A tyrosine in a loop was the most distinctive residue of this site on heme-binding protein 1-like isoform X1 from Hylinae, the target of an 86-residue minibinder. All structures and binding effects described here were inferred by computation, not observed.

Target sequence, possibly a single domain: MMKFSRCVILLSLIVAYGTAKPSKVNENLGKDQYLAKAKQQITEKFQFPSFCNGVECPKYHLVKKYSGFEHRQYDATQWISTPVTLDGEGISIHYKHLLQYISGFNSAGVHLSITAPVLIMIQLGKDNPENNTMSIFLSANLKDPPMPSNPIVSLQSYPKASLYVRSFDGYALAEDYRKHIEALTEQLTALGLDFNKSFFACNIYDPPTKLTNRHNEVWVVAA

Starting binder: MKEEQLEELRKQNERILKALIKKLRRDGYSEETVRDFAEFYEEIFEEFVEEFEEMDDDVDFEEVQLYFWEFHLYKISSFLYRILRR

The binder's first helix lay against that tyrosine, target Tyr171, and its third helix against the target's Leu10, Leu13 and Gly88 to Ser92. Each design was built from the best so far, the incumbent. Changed residues are always the binder's, and the residues they touch are the target's.

The first design combined His72Tyr, Ile76Thr and Leu80Glu in the third helix. His72 had no steady contact, Ile76 grazed Leu13, and Leu80 packed against Leu10. The trio produced tighter predicted binding and became the incumbent. Tyr72 brushed Leu13, Thr76 brushed Leu10 and Leu13, and Glu80 grazed Val8. These light contacts did not explain the gain, and no single change could be credited.

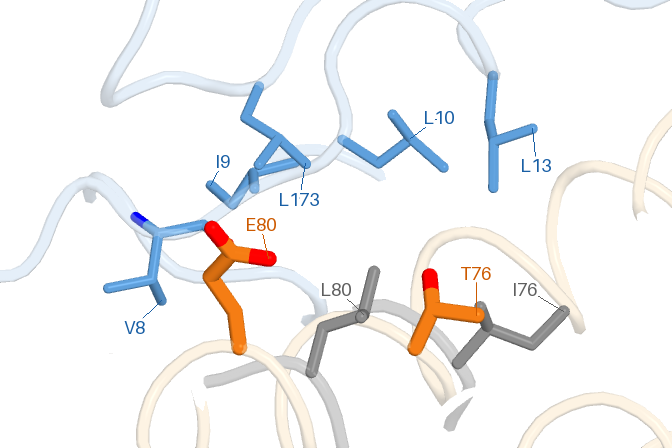
Leu80Glu and Ile76Thr near target Val8, Leu10 and Leu13, with old side chains gray, new ones orange and target residues blue. Each close-up shows one of several predicted models, with close polar atoms joined by dashes; the text follows the consensus of the predictions, so the two can differ.

Ser77Gly removed a small side chain that lightly touched Val8, Ile9, Gly88 and Glu89. This binder was predicted to underperform the incumbent. Gly77 grazed only Gly88, and its flexibility may also have weakened the helix.

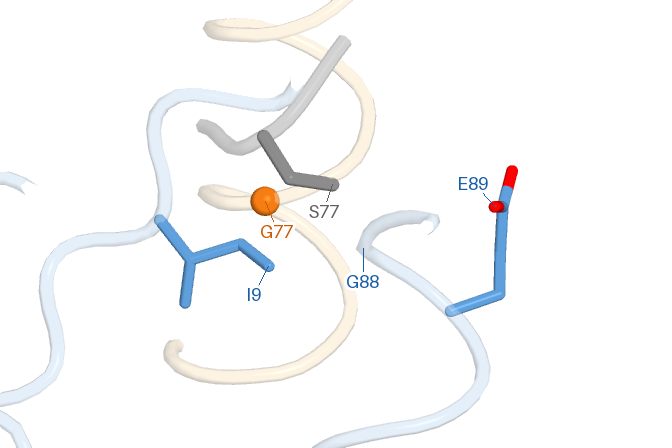
Ser77Gly beside target Ile9, Gly88 and Glu89.

Arg15Gln replaced a first-helix arginine resting on Leu211. In summary, it was a neutral change in the model, and the incumbent stayed. Gln15 rested on the same leucine, suggesting that the contact depended on the side chain's carbon stretch more than its charge.

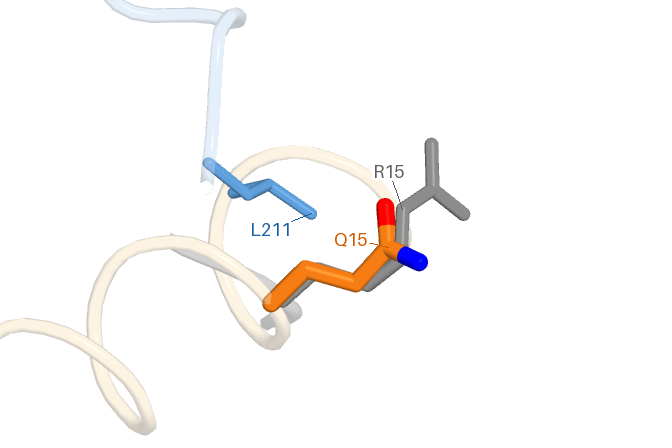
Arg15Gln beside target Leu211.

Glu70Ala shortened a third-helix residue that lay against Lys96. The computed binding call was a large loss. Ala70 only brushed Ser92, the binder shifted, and its Trp69 left target Val15. The glutamate's reach and negative charge probably suited the nearby lysine.

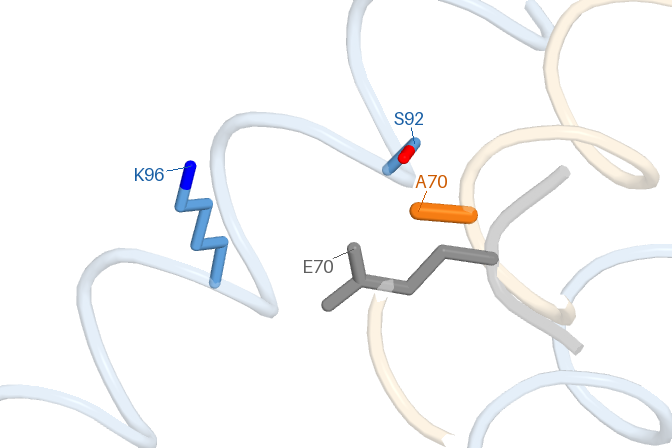
Glu70Ala near target Ser92 and Lys96.

Leu73Ile altered a leucine seated among Leu13, Ile91 and Ser92. The resulting binder was predicted to be looser than the incumbent. The pose moved, and Ile73 met Leu10, Gly88 and Ser92 instead. Branching next to the backbone apparently fitted this spot less well, despite equal size.

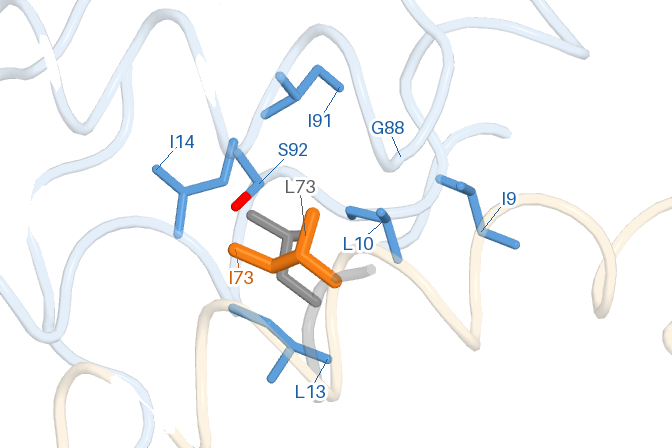
Leu73Ile among target Leu10, Leu13, Gly88, Ile91 and Ser92.

Leu20Ile made the same swap in the first helix, where the leucine bridged Leu10 and Tyr171. The modelled hold on the target was looser. Ile20 kept Tyr171 but traded Leu10 for Ile9, so shape again seemed to matter beyond hydrophobicity.

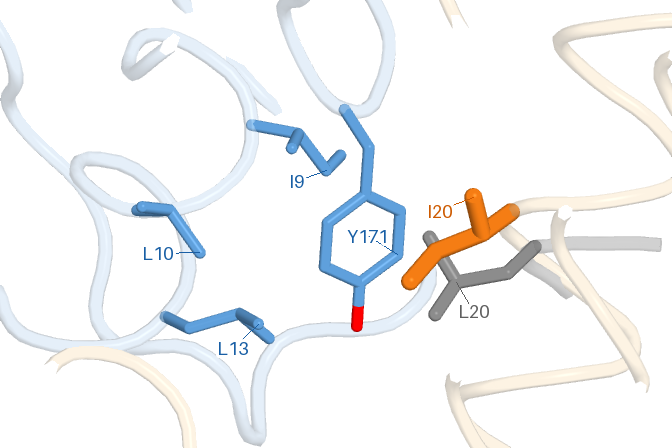
Leu20Ile near target Ile9, Leu10 and Tyr171.

Ile16Val trimmed a first-helix residue touching Tyr171, Pro208 and Thr209. It produced tighter predicted binding and joined the first three changes in a new incumbent. Val16 packed against Tyr171 alone. The smaller side chain may have let the helix settle more comfortably, though the contacts did not establish this.

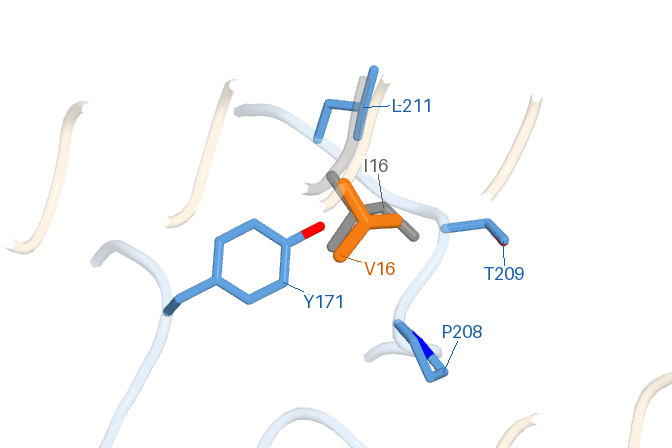
Ile16Val near target Tyr171, Pro208 and Thr209.

Trp69Phe, Glu70Ala and Ser77Gly came together in the third helix. Trp69 spanned Leu13, Pro208 and Thr209, Glu70 skimmed Ser92, Tyr95, Lys96 and Leu99, and Ser77 grazed Val8, Ile9 and Gly88. This binder was predicted to fall far short of the incumbent. In a shifted pose, Phe69 lay on Pro207 and Pro208, Ala70 met Tyr95, and Gly77 brushed Gly88. Two of these changes had already fared poorly alone, so the phenylalanine's share was unclear.

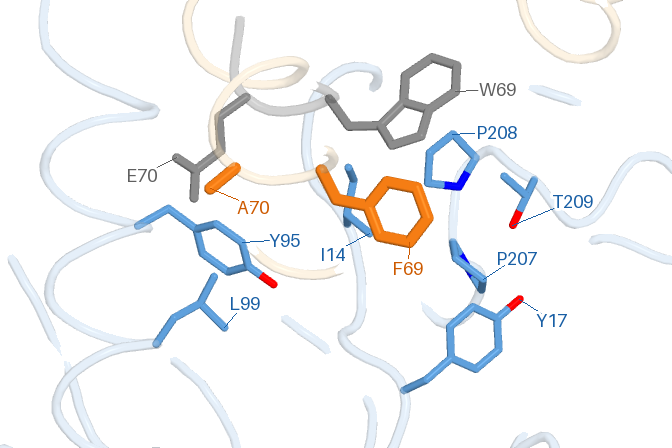
Trp69Phe and Glu70Ala near target Tyr95, Pro207, Pro208 and Thr209.

Trp69Phe was then tried by itself, shrinking the ring that spanned Leu13, Pro208 and Thr209. It amounted to a predicted setback. Phe69 kept those partners, but binder Val16 lost Tyr171 and binder Leu73 lost Ile91, while other contacts formed. Tryptophan's broader ring perhaps held both helices in better register.

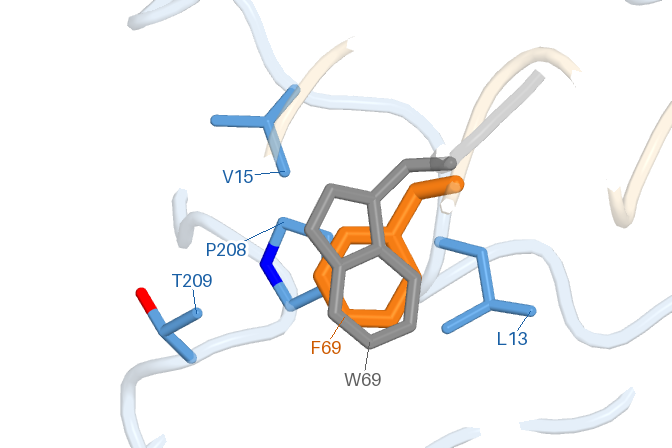
Trp69Phe near target Leu13, Pro208 and Thr209.

Glu70Ala returned alone, now alongside Val16, removing the glutamate that skimmed Ser92, Tyr95, Lys96 and Leu99. The computed call was again a large loss. Ala70 settled against Tyr95 as the pose shifted, and binder Trp69, Leu73 and Tyr74 lost Leu13, Ile91 and Glu89 respectively. Although it touched lightly, the glutamate seemed to position the whole helix.

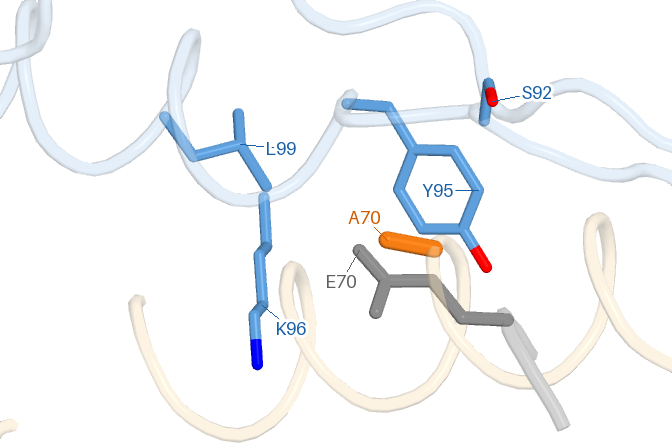
Glu70Ala near target Ser92, Tyr95, Lys96 and Leu99.

Tyr72Trp enlarged a ring that just reached Leu13. The result was modelled as a looser binder than the incumbent. Trp72 packed against Leu13, but the pose moved, binder Trp69 lost that leucine, and binder Val16 lost Tyr171. The larger ring may have displaced a more useful neighbor.

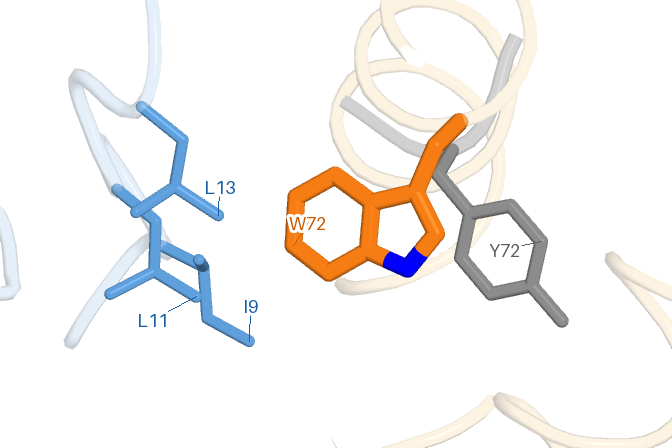
Tyr72Trp near target Ile9, Leu11 and Leu13.

Glu62Arg reversed the charge of a third-helix residue with no steady target contact. The predicted hold was neither tighter nor looser, and the incumbent stayed. Arg62 only brushed Tyr17, Lys21, Pro22 and Ile114, consistent with a peripheral position tolerant of either charge.

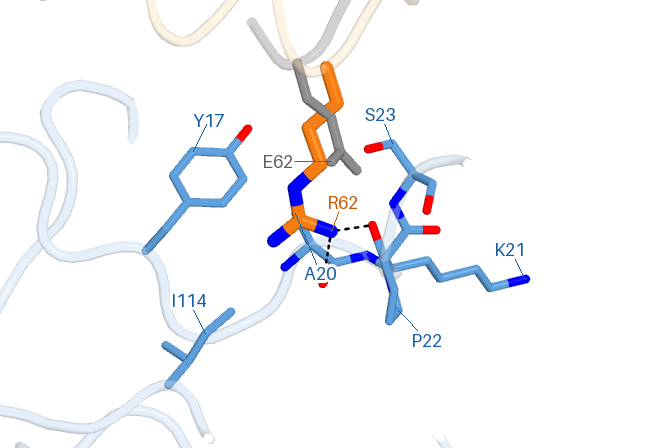
Glu62Arg near target Tyr17, Lys21, Pro22 and Ile114.

Glu62Arg was next combined with Trp69Phe and Ser77Gly. Glu62 had no steady partner, Trp69 spanned Leu13, Pro208 and Thr209, and Ser77 grazed Val8, Ile9 and Gly88. Together they produced much weaker predicted binding. The binder shifted, Phe69 kept only Pro208, and neither Arg62 nor Gly77 made steady contact. The separate penalties at positions 69 and 77 plausibly compounded.

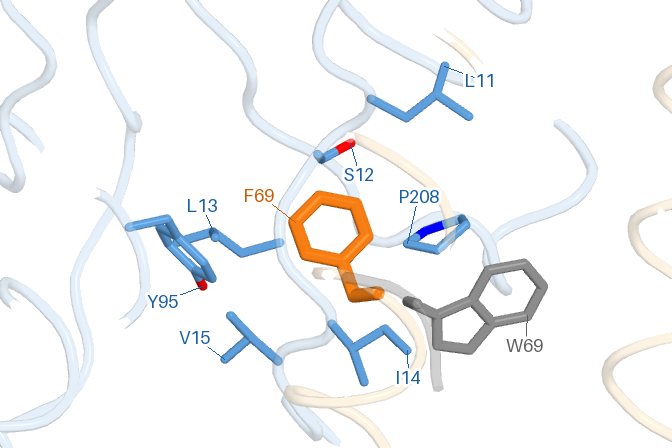
Trp69Phe near target Leu13, Val15 and Pro208.

Ser77His put a ring in place of the serine that grazed Val8, Ile9 and Gly88. This binder was expected to underperform the incumbent. His77 pressed against Gly88 and Glu89, the pose shifted, and binder Val16 and Leu73 lost Tyr171 and Ile91 respectively. With glycine also disfavored, the position seemed to need a side chain, but a small one.

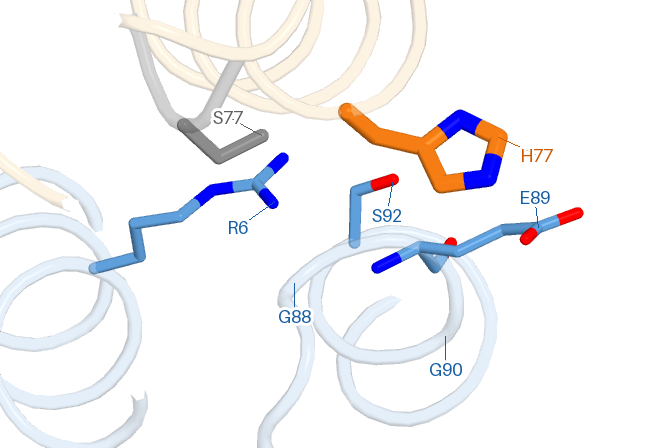
Ser77His near target Gly88 and Glu89, with the old binder laid onto the new pose.

Arg15Lys, Lys23Met and Glu80Gln were made together. Arg15 rested on Leu211 and Glu80 grazed Leu173. Lys23 lay along Tyr171 and Leu173, hydrogen-bonded to the Tyr171 backbone and formed a salt bridge with Asp176. The combination was a large predicted setback, and the binder could not be placed reliably enough to read its contacts. Methionine lacks the amino group behind both polar interactions, making Lys23Met a plausible cause, but it was never tested alone.

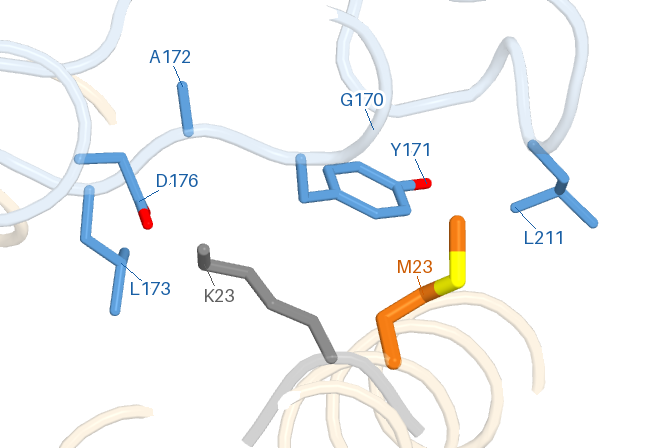
Lys23Met near target Tyr171, Leu173 and Asp176.

The best design overall carried Ile16Val, His72Tyr, Ile76Thr and Leu80Glu. It was predicted to bind far better than the starting binder, with a confidently modelled interface.

Final binder: MKEEQLEELRKQNERVLKALIKKLRRDGYSEETVRDFAEFYEEIFEEFVEEFEEMDDDVDFEEVQLYFWEFYLYKTSSFEYRILRR

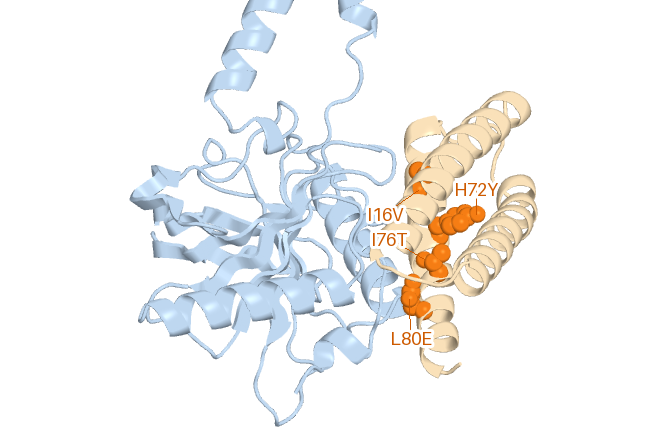
The final complex, with the target pale blue, the binder pale orange and side chains differing from the start as orange spheres.

The predictions favored a binder that fitted closely around target Tyr171, using valine at position 16, alanine at 19 and leucine at 20. Binder Lys23 and Arg26 added salt bridges to target Asp176 and Asp169, though neither was tested in isolation. On the third helix, they favored tryptophan at 69 across target Leu13 and Pro208, leucine at 73 against target Leu13 and Ile91, glutamate at 70 near target Lys96, and a small serine at 77. Tyr72, Thr76 and Glu80 were favored as a group, while positions 15 and 62 tolerated a change of charge. The predictions argued against isoleucine at 20 or 73, phenylalanine at 69, tryptophan at 72, glycine or histidine at 77 and, most strongly among single changes, alanine at 70.